# Shaping a nanobody against a phage tail protein

A lone tryptophan sits on a strand at the binding site of this target, a phage tail protein from Phascolarctobacterium faecium. The site also takes in a proline-rich loop near the N terminus and a helical stretch carrying acidic and hydrophobic side chains.

Target sequence: MITFPEIRPPSYPIGMEVEDNSLRSNFEDGSMQSRVKFTRSRAKYTLKWNSLPQDEYEILYEFITKTVRYSAQSFYWTNPATNKKIEVRITNVSNVELSTLDYWTITLELTEV

Starting nanobody sequence: EVQLVESGGGLVQPGGSLRLSCAASGFIFRYASMSWVRQAPGKGLEWIGRIRPKGSTDYNPSLKSLVTISRDNSKNTLYLQMNSLRAEDTATYYCAKSDYGKGYGGGIDGLEYWGQGTTVTVSS

Structure prediction before any mutation:
């Protein structure tokens, strides 16, 4: 079982978005009705580290590039809002900067499988 | 299937030293923080300490002078070195692993996977 590496928690706020996976249509008569009821959508989570120390950045970089290879391999991540372990993929990596000596910023987007 | 197997327990005289081992499998050991916990007979669980992936450690302040946690990531093995043992150190010693984020503050909360334990008896 592949799980997210044990590094410091992301900085707040932790972003969460819900992607609508239901099929919907809007009627041009001014009514707002859906042909398919919304039952489940995939959550997306934005995790940001403002000050990740070098050794933990190296762990995370290896995880992203070699262990899961971006979106190629899913893994388990514990949602801090619910305390539930969910299966996700990394769908974006951005804002990678050496913000000061030996401390990094990095942003991950995790998408629920 | 996470597996944690402790070894190295036994009988030791007061003032003696002992090193416990924990063999780990079924997960990527070098990414995990690992903990030691003990339970004396008739008592609750007592957290001993934790070692992070790159080797930094946090200890229960009451035990800090008596124990050293180390790891060998190439052998997937966690160690607990105990010195100057006393009768009150008689306990079952467990190796444990948390999920990400659950063990950040230390302690027993969030430890999801446990070994079967190894028993240490300190007696003359």
């Amino acid at each position: 079982m592949i799980t997210f590496p044990e590094i410091r928690p992301p900085s707040y706020p932790i972003g969460m978005e819900v992607e609508d996976n239901s099929l919907r249509s809007n009627f041009e008569d001014g009514s707002m009705q859906s042909r398919v009821k919304f039952t489940r959508s995939r959550a997306k989570y934005t995790l940001k580290w403002n000050s990740l120390p070098q050794d933990e950045y190296e762990i995370l970089y290896e995880f992203i590039t070699k262990t899961v290879r971006y979106s190629a391999q899913s893994f388990y991540w514990t949602n801090p809002a619910t305390n539930k372990k969910i299966e996700v993929r990394i769908t974006n990596v951005s804002n990678v900067e050496l913000s000061t000596l030996d401390y990094w910023t990095i942003t991950l987007e995790l998408t629920e499988v | 299937e996470v597996q944690l197997v402790e070894s190295g327990g036994g009988l030791v005289q007061p003032g003696g030293s002992l090193r416990l081992s924990c063999a780990a499998s079924g997960f990527i050991f070098r990414y995990a923080s690992m903990s030691w916990v003990r339970q004396a007979p008739g008592k609750g669980l007592e957290w001993i300490g934790r070692i992070r992936p790159k080797g930094s450690t946090d200890y229960n302040p009451s035990l800090k002078s008596l124990v050293t946690i180390s790891r060998d990531n190439s052998k997937n093995t966690l160690y607990l070195q105990m010195n100057s043992l006393r009768a009150e150190d008689t306990a079952t010693y467990y190796c444990a692993k948390s999920d990400y984020g659950k063990g950040y503050g230390g302690g027993i909360d969030g430890l999801e996977y446990w070994g079967q334990g190894t028993t240490v008896t300190v007696s003359s």

All structures and outcomes here come from computational prediction, and none from an assay. Numbering is sequential along each chain, with no antibody scheme. Target residues are always marked as such, and all others belong to the nanobody, whose binding loops are CDR1, CDR2 and CDR3.

At the start, Y31 in CDR1 lies between the target's loop and helix, and R30 forms a salt bridge with target E62. In CDR2, P53 and K54 rest on the helix. In CDR3, Y100 meets the tryptophan, target W77, while D99 pairs with target K85. Each variant is made from the best design so far, called the current lead, and compared with it.

## S33A + I108L

Q: What follows from removing a hydroxyl in CDR1 and swapping isoleucine for its isomer in CDR3?

A: The pair is predicted to be harmless, with no real gain. A33 lies against target E6 as serine did, so the hydroxyl seems dispensable. Position 108 has no consistent contact either way. The starting design remains the current lead.

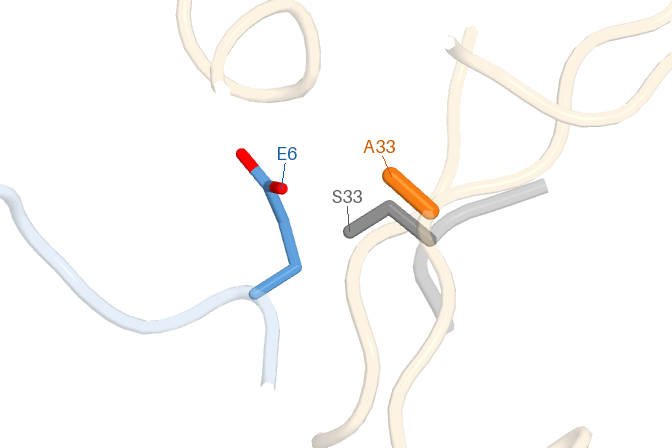
S33A is shown beside target E6, with the old side chain gray, the new one orange and the target blue. In every panel, a dashed line is a polar contact in that particular model; the discussion ignores those that don't recur across predictions.

## S98R + Y104L

Q: How does CDR3 fare with arginine for a serine and leucine for a tyrosine?

A: This variant is a poorer predicted binder and is dropped. In the current lead, S98 grazes target E6 and Y104 lies against target R8 and P9. The variant cannot be placed reliably, so crowding by arginine and loss of the ring are only possible explanations.

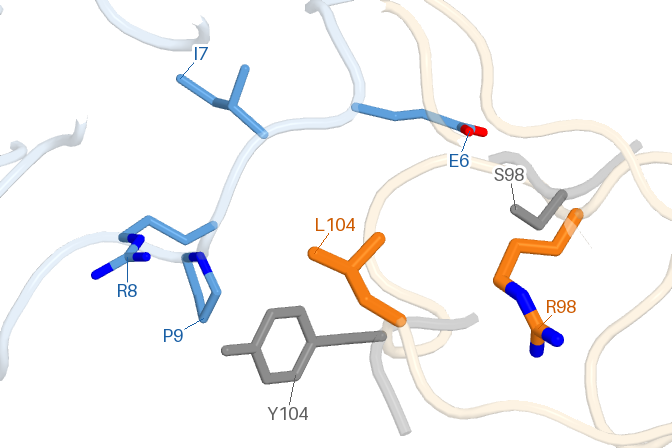
Y104L and S98R are shown with target E6, I7, R8 and P9.

## Y31D + D99L

Q: What happens when CDR1 gains an acid and CDR3 loses one?

A: The substitutions are predicted to be harmful and are not kept. Y31 had nestled among target P5, I59, E62, F63 and T67, a largely hydrophobic patch with its own negative charge, which should suit aspartate poorly. Leucine also cannot replace the salt bridge from D99 to target K85. With no dependable model of the complex, either could be responsible.

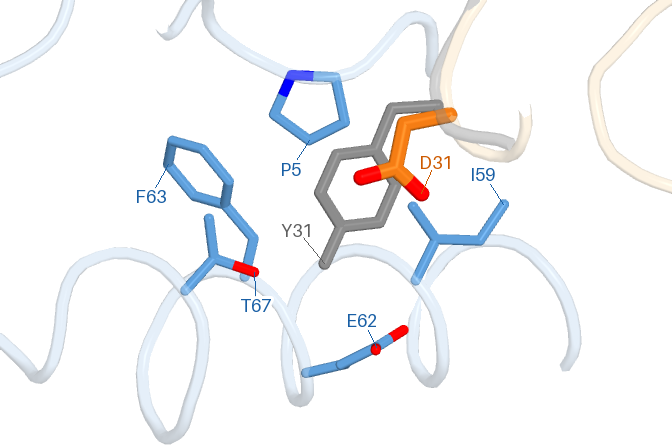
Y31D, laid onto the earlier pose, is shown among target P5, I59, E62, F63 and T67.

## Y31F + D99E

Q: What if the same positions keep their aromatic ring and negative charge?

A: The result is again a poorer predicted binder, and the current lead stays. Phenylalanine lacks the hydroxyl for Y31's hydrogen bond to target T67, and glutamate lengthens the side chain that pairs with target K85. Exact geometry may matter at one or both positions, though the new arrangement is uncertain.

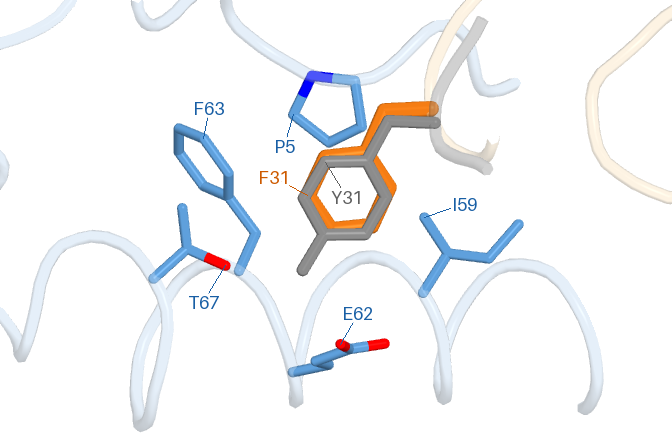
Y31F is shown among target P5, I59, E62, F63 and T67.

## S33A + K102G

Q: How does alanine in CDR1 do alongside glycine for a CDR3 lysine?

A: This variant is a better predicted binder and becomes the current lead. K102 only brushed target T78 and N83, whereas the G102 backbone hydrogen-bonds to target E6. A33 stays against that glutamate, and P53 and Y100 now touch it too. Glycine's flexibility may let the loop turn toward it, although K102G is not tested alone.

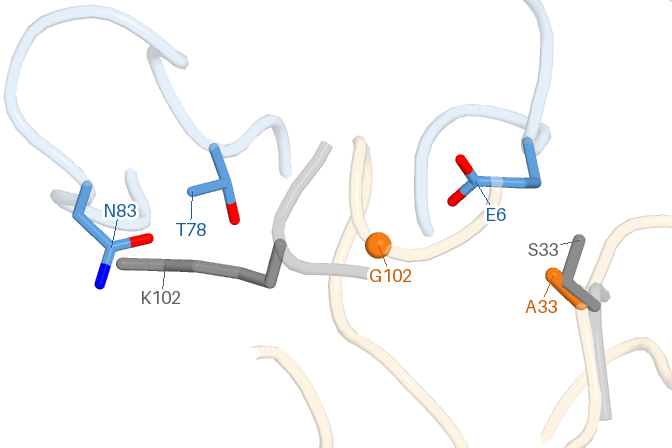
K102G and S33A are shown with target E6, T78 and N83.

## A33Y + G103N

Q: What is the effect of larger side chains at 33 in CDR1 and 103 in CDR3?

A: They are predicted to be very harmful and are discarded. A33 rests on target E6 in the current lead, and the G103 backbone hydrogen-bonds to it. Added bulk may obstruct this close approach, but no reliable pose emerges to show it.

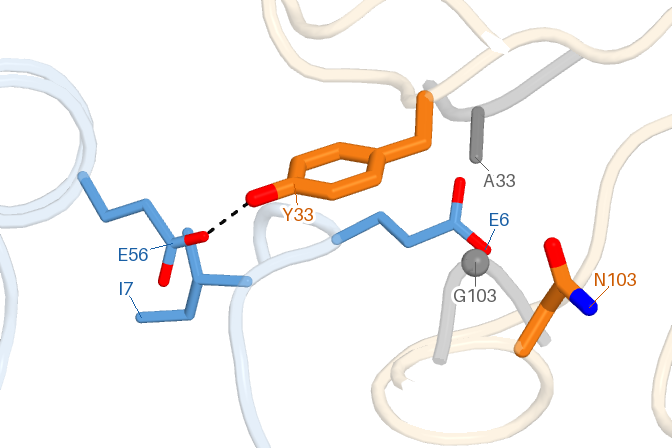
A33Y and G103N are shown with target E6, I7 and E56.

## G101R + Y113R

Q: How does CDR3 respond to arginines in place of a glycine and a tyrosine?

A: A much poorer predicted binder results, so neither is kept. The G101 backbone had bonded to target E6, while Y113 only skimmed target M1 and K85. The variant's placement is uncertain, and the old contacts do not reveal the cause.

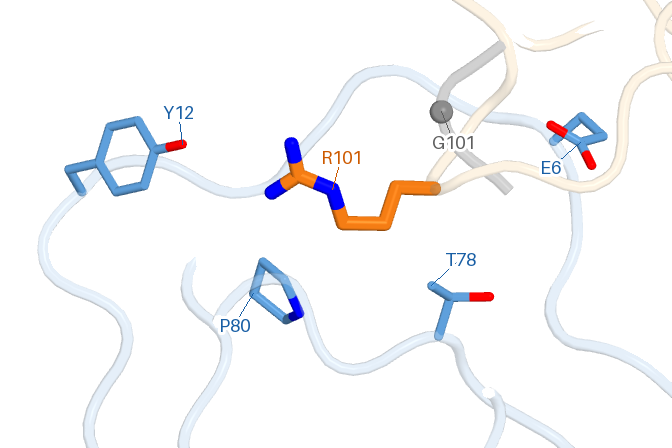
G101R is shown with target E6, Y12, T78 and P80.

## P53H + G103K

Q: What comes of histidine for the CDR2 proline and lysine for a CDR3 glycine?

A: The combination is predicted to be very harmful, leaving the current lead unchanged. P53 had touched target E6 and I59, and G103 had bonded to the same glutamate through its backbone. Replacing proline and glycine could reshape both loops, though the prediction settles on no clear complex.

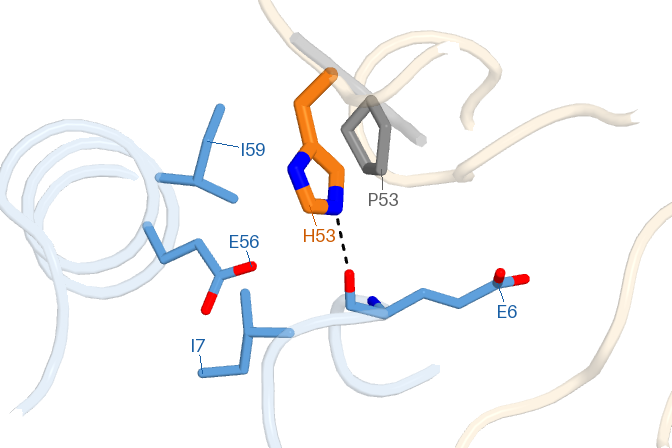
P53H is shown with target E6, I7, E56 and I59.

## K54A + Y100N

Q: What happens when a CDR2 lysine becomes alanine and a CDR3 tyrosine becomes asparagine?

A: The variant is a much better predicted binder and takes over as the current lead. Y100 had packed against target F4, P5, E6 and W77. N100 instead hydrogen-bonds to target T78 through both backbone and side chain. A54 still touches target D55 but no longer reaches target I59.

The nanobody shifts, and R52 now lies against target I7 and bonds to the backbone of target E6 and I7. A short polar residue at 100 may let CDR3 approach the target's strand more closely, but the gain belongs to the two substitutions together.

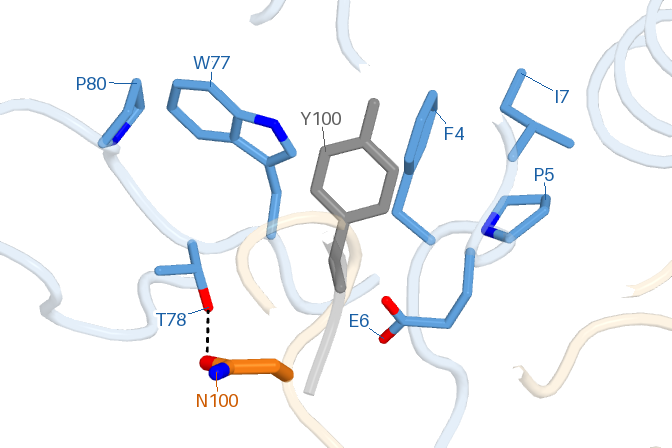
Y100N is shown with target F4, P5, E6, I7, W77, T78 and P80.

## G101K + I108L

Q: How do lysine at 101 and leucine at 108, both in CDR3, affect the design?

A: They make it a poorer predicted binder and are set aside. The G101 backbone had bonded to target E6 and T78, while K101 only grazes target E6 and N83. Position 108 still has no steady contact. The lost bonds may outweigh the new packing of Y104 against target P9, P10 and Y12.

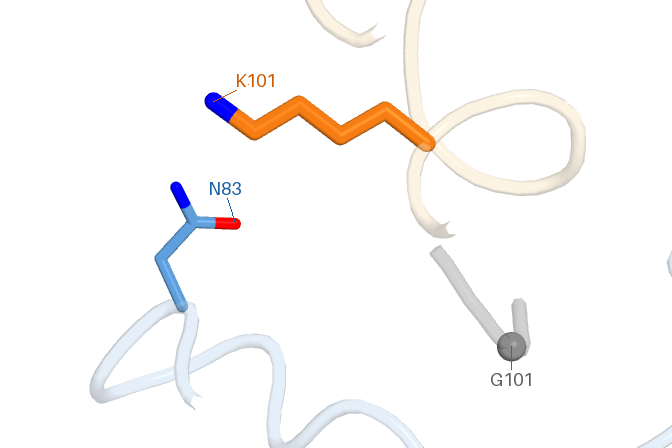
G101K is shown near target N83, with the old binder laid onto the new pose.

## A33R + Y104K

Q: What do positive charges at 33 in CDR1 and 104 in CDR3 bring?

A: They are predicted to be very harmful and are not carried forward. R33 adds a salt bridge with target E6, and K104 touches target P80. However, R52 loses its hold on target E6 and I7. The long arginine may displace R52, so an attractive new charge pair can come at a cost elsewhere.

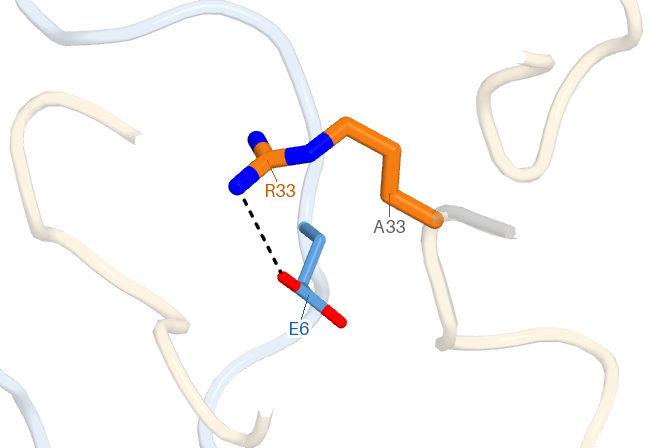
A33R is shown beside target E6.

## N100L + G101Y

Q: What if neighboring CDR3 positions take leucine and tyrosine?

A: This is a much poorer predicted binder, and the current lead stands. L100 lies against target W77 and T78, and Y101 hydrogen-bonds to the tryptophan. Both positions lose their bonds to target T78, and R52 releases the target's backbone. Hydrophobic packing seems a poor replacement for that polar network.

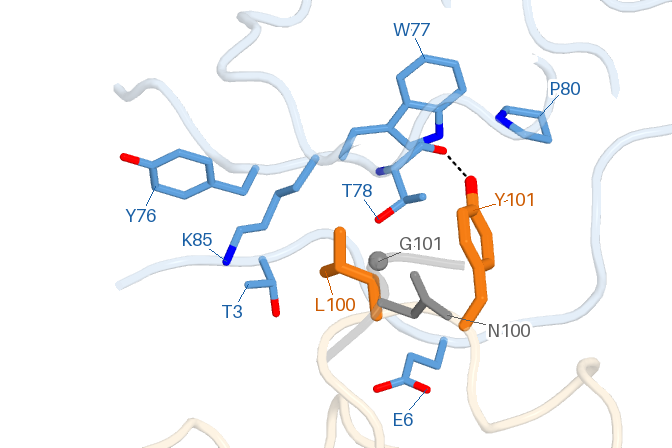
G101Y and N100L are shown near target E6, W77 and T78, with the old binder laid onto the new pose.

## P53Y + S98A

Q: How does tyrosine for the CDR2 proline fare with alanine for a CDR3 serine?

A: The pair is predicted to be very harmful and is dropped. Both old residues lay by target E6, but the nanobody now docks differently, with Y53 on target P9 and A98 on target N83. The earlier arrangement may have no room for a large ring at 53.

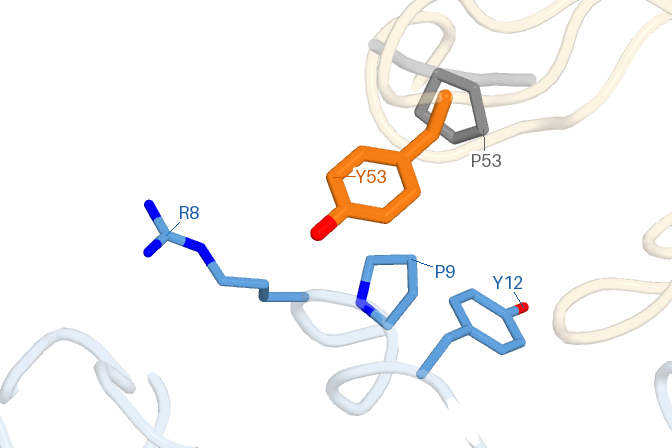
P53Y is shown with target R8, P9 and Y12, with the old binder laid onto the new pose.

## A32H + G101K

Q: What results from pairing histidine in CDR1 with lysine at 101 in CDR3?

A: The design becomes a much poorer predicted binder, so it is not kept. A32 had scarcely reached the target, whereas H32 hydrogen-bonds to target T3 and E6. K101 bonds to target E6 and N83 but lacks glycine's link to target T78. R52 also loses its bonds to the backbone of target E6 and I7, and these losses may outweigh the additions.

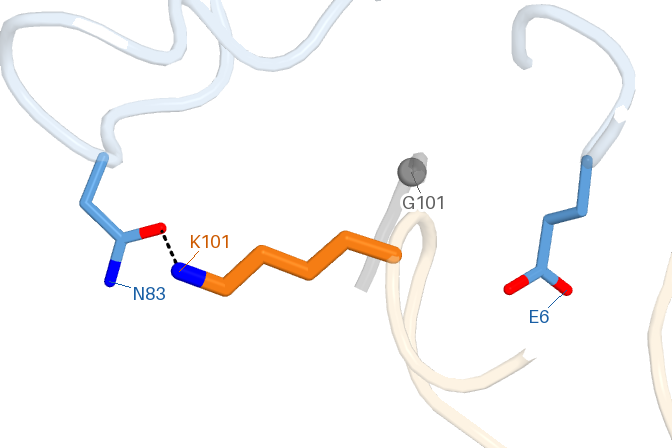
G101K is shown with target E6 and N83, with the old binder laid onto the new pose.

## R52G + G103H

Q: What happens when CDR2 loses an arginine side chain and CDR3 gains a histidine?

A: The exchange is predicted to be harmful, and the current lead is retained. R52 had bonded to the target's backbone and lain along target I7 and R8, while glycine makes no lasting contact. H103 reaches target P9, but G102 loses its bond to target E6. The new packing apparently does not compensate.

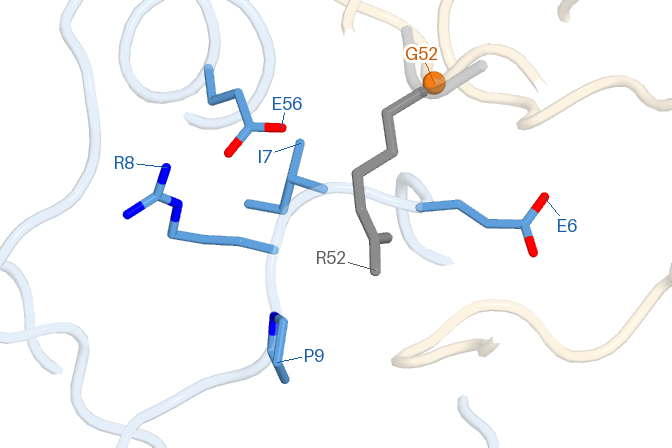
R52G is shown with target E6, I7, R8, P9 and E56.

## G101K + G103S

Q: How does CDR3 do with lysine and serine in place of two glycines?

A: This variant is a better predicted binder and becomes the current lead. G103 had made only glancing contact, whereas S103 rests on target E6 and hydrogen-bonds to the backbone of target I7. K101 keeps a backbone bond to target E6 while losing the link to target T78. Elsewhere, I28 meets target I2, Y31 bonds to target E62, and the A33 backbone bonds to target E6.

G101K also appears in two poorer variants, so its effect may depend on its partner. The small hydroxyl side chain of S103 is a plausible contributor, though it is not tested alone.

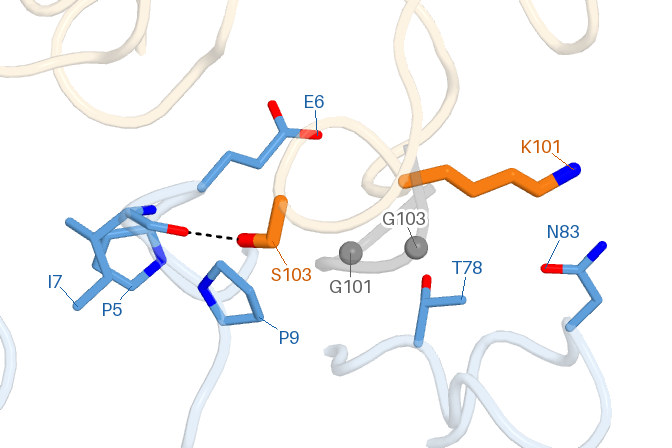
G101K and G103S are shown near target E6, I7, T78 and N83, with the old binder laid onto the new pose.

## N100Y + S103G

Q: What if CDR3 positions 100 and 103 return to their starting residues?

A: Reverting is predicted to be very harmful, so N100 and S103 stay. Y100 touches target T78 and bonds to target N83, but lacks asparagine's hydrogen bonds to target F4 and T78. G103 has no stable contact, and the nanobody shifts. This supports the inference that short polar side chains help seat CDR3.

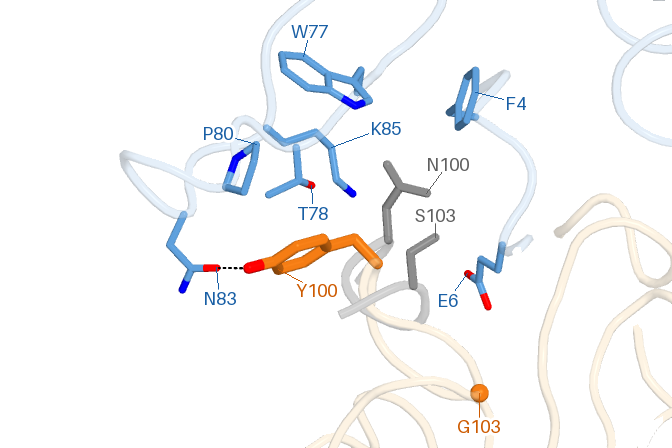
N100Y and S103G are shown with target F4, E6, W77, T78 and N83.

## R30S + Y104R

Q: What is the effect of removing an arginine from CDR1 and adding one to CDR3?

A: A much poorer predicted binder emerges and is discarded. Serine cannot reproduce the salt bridge from R30 to target E62. Arginine may also fit target P9, P10 and P80 less well than Y104, since aromatic rings stack well on prolines. The variant has no trustworthy pose, and the two effects cannot be separated.

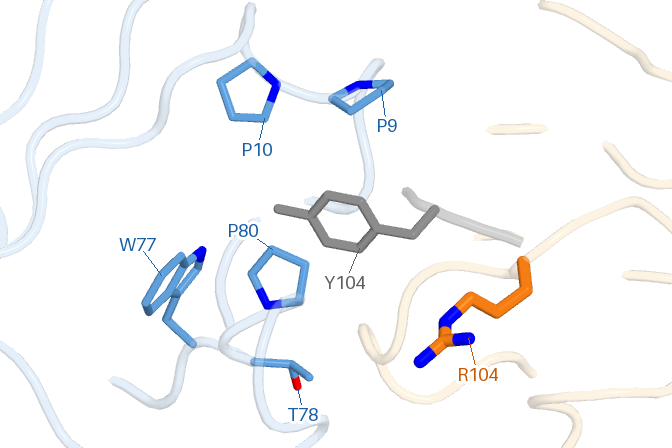
Y104R, laid onto the earlier pose, is shown with target P9, P10, W77, T78 and P80.

## R52I + G102R

Q: How does isoleucine at 52 in CDR2 combine with arginine at 102 in CDR3?

A: Together they are predicted to be very harmful, and neither is adopted. R52 had gripped target I7, whereas I52 only brushes target E56. R102 loses glycine's backbone bond to target E6. N100 also loses hydrogen bonds to target T78, suggesting that the disturbance spreads along CDR3.

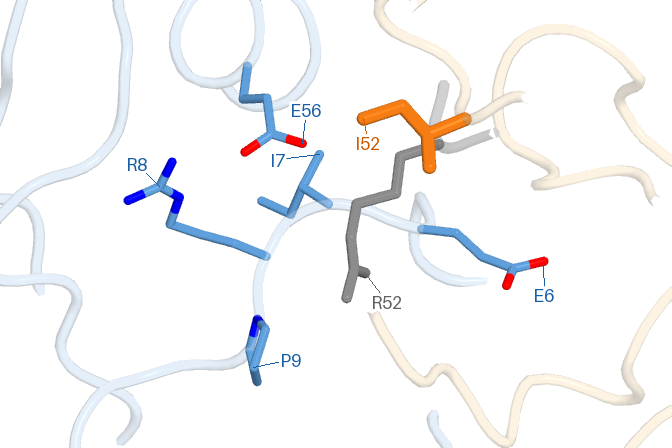
R52I is shown with target E6, I7, R8, P9 and E56.

## The final design

The best design overall carries S33A + K54A + Y100N + G101K + K102G + G103S. It is a much better predicted binder than the starting nanobody, and its interface is modelled with confidence.

Final sequence: EVQLVESGGGLVQPGGSLRLSCAASGFIFRYAAMSWVRQAPGKGLEWIGRIRPAGSTDYNPSLKSLVTISRDNSKNTLYLQMNSLRAEDTATYYCAKSDNKGSYGGGIDGLEYWGQGTTVTVSS

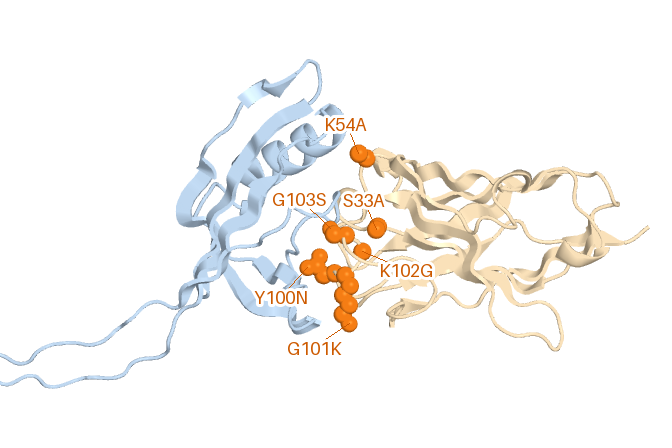
The whole final complex is shown with the target pale blue, the binder pale orange and side chains that differ from the start as orange spheres.

## What this target wants from a binder

The predictions favor a close, hydrogen-bonded fit around target E6, I7 and T78. Since substitutions come in pairs, preferences at single positions are inferences.

Around target E6, they favor a small residue at 33, proline at 53, glycine at 102 and serine at 103, with backbone groups supplying much of the bonding. Arginine at 52 reaches the backbone of target I7. Asparagine at 100, which arrives together with alanine at 54, suits target T78.

At the edges, they favor keeping Y31 between the target's loop and helix, R30 opposite target E62, D99 opposite target K85, and Y104 against the target's prolines.

They argue against bulky residues at 32, 33, 53, 102 and 103, and against leucine or tyrosine at 100. Lysine at 101 appears in an improved design only alongside S103. New contacts, even a salt bridge to target E6, are not expected to help when they cost R52 its hold on the target's backbone.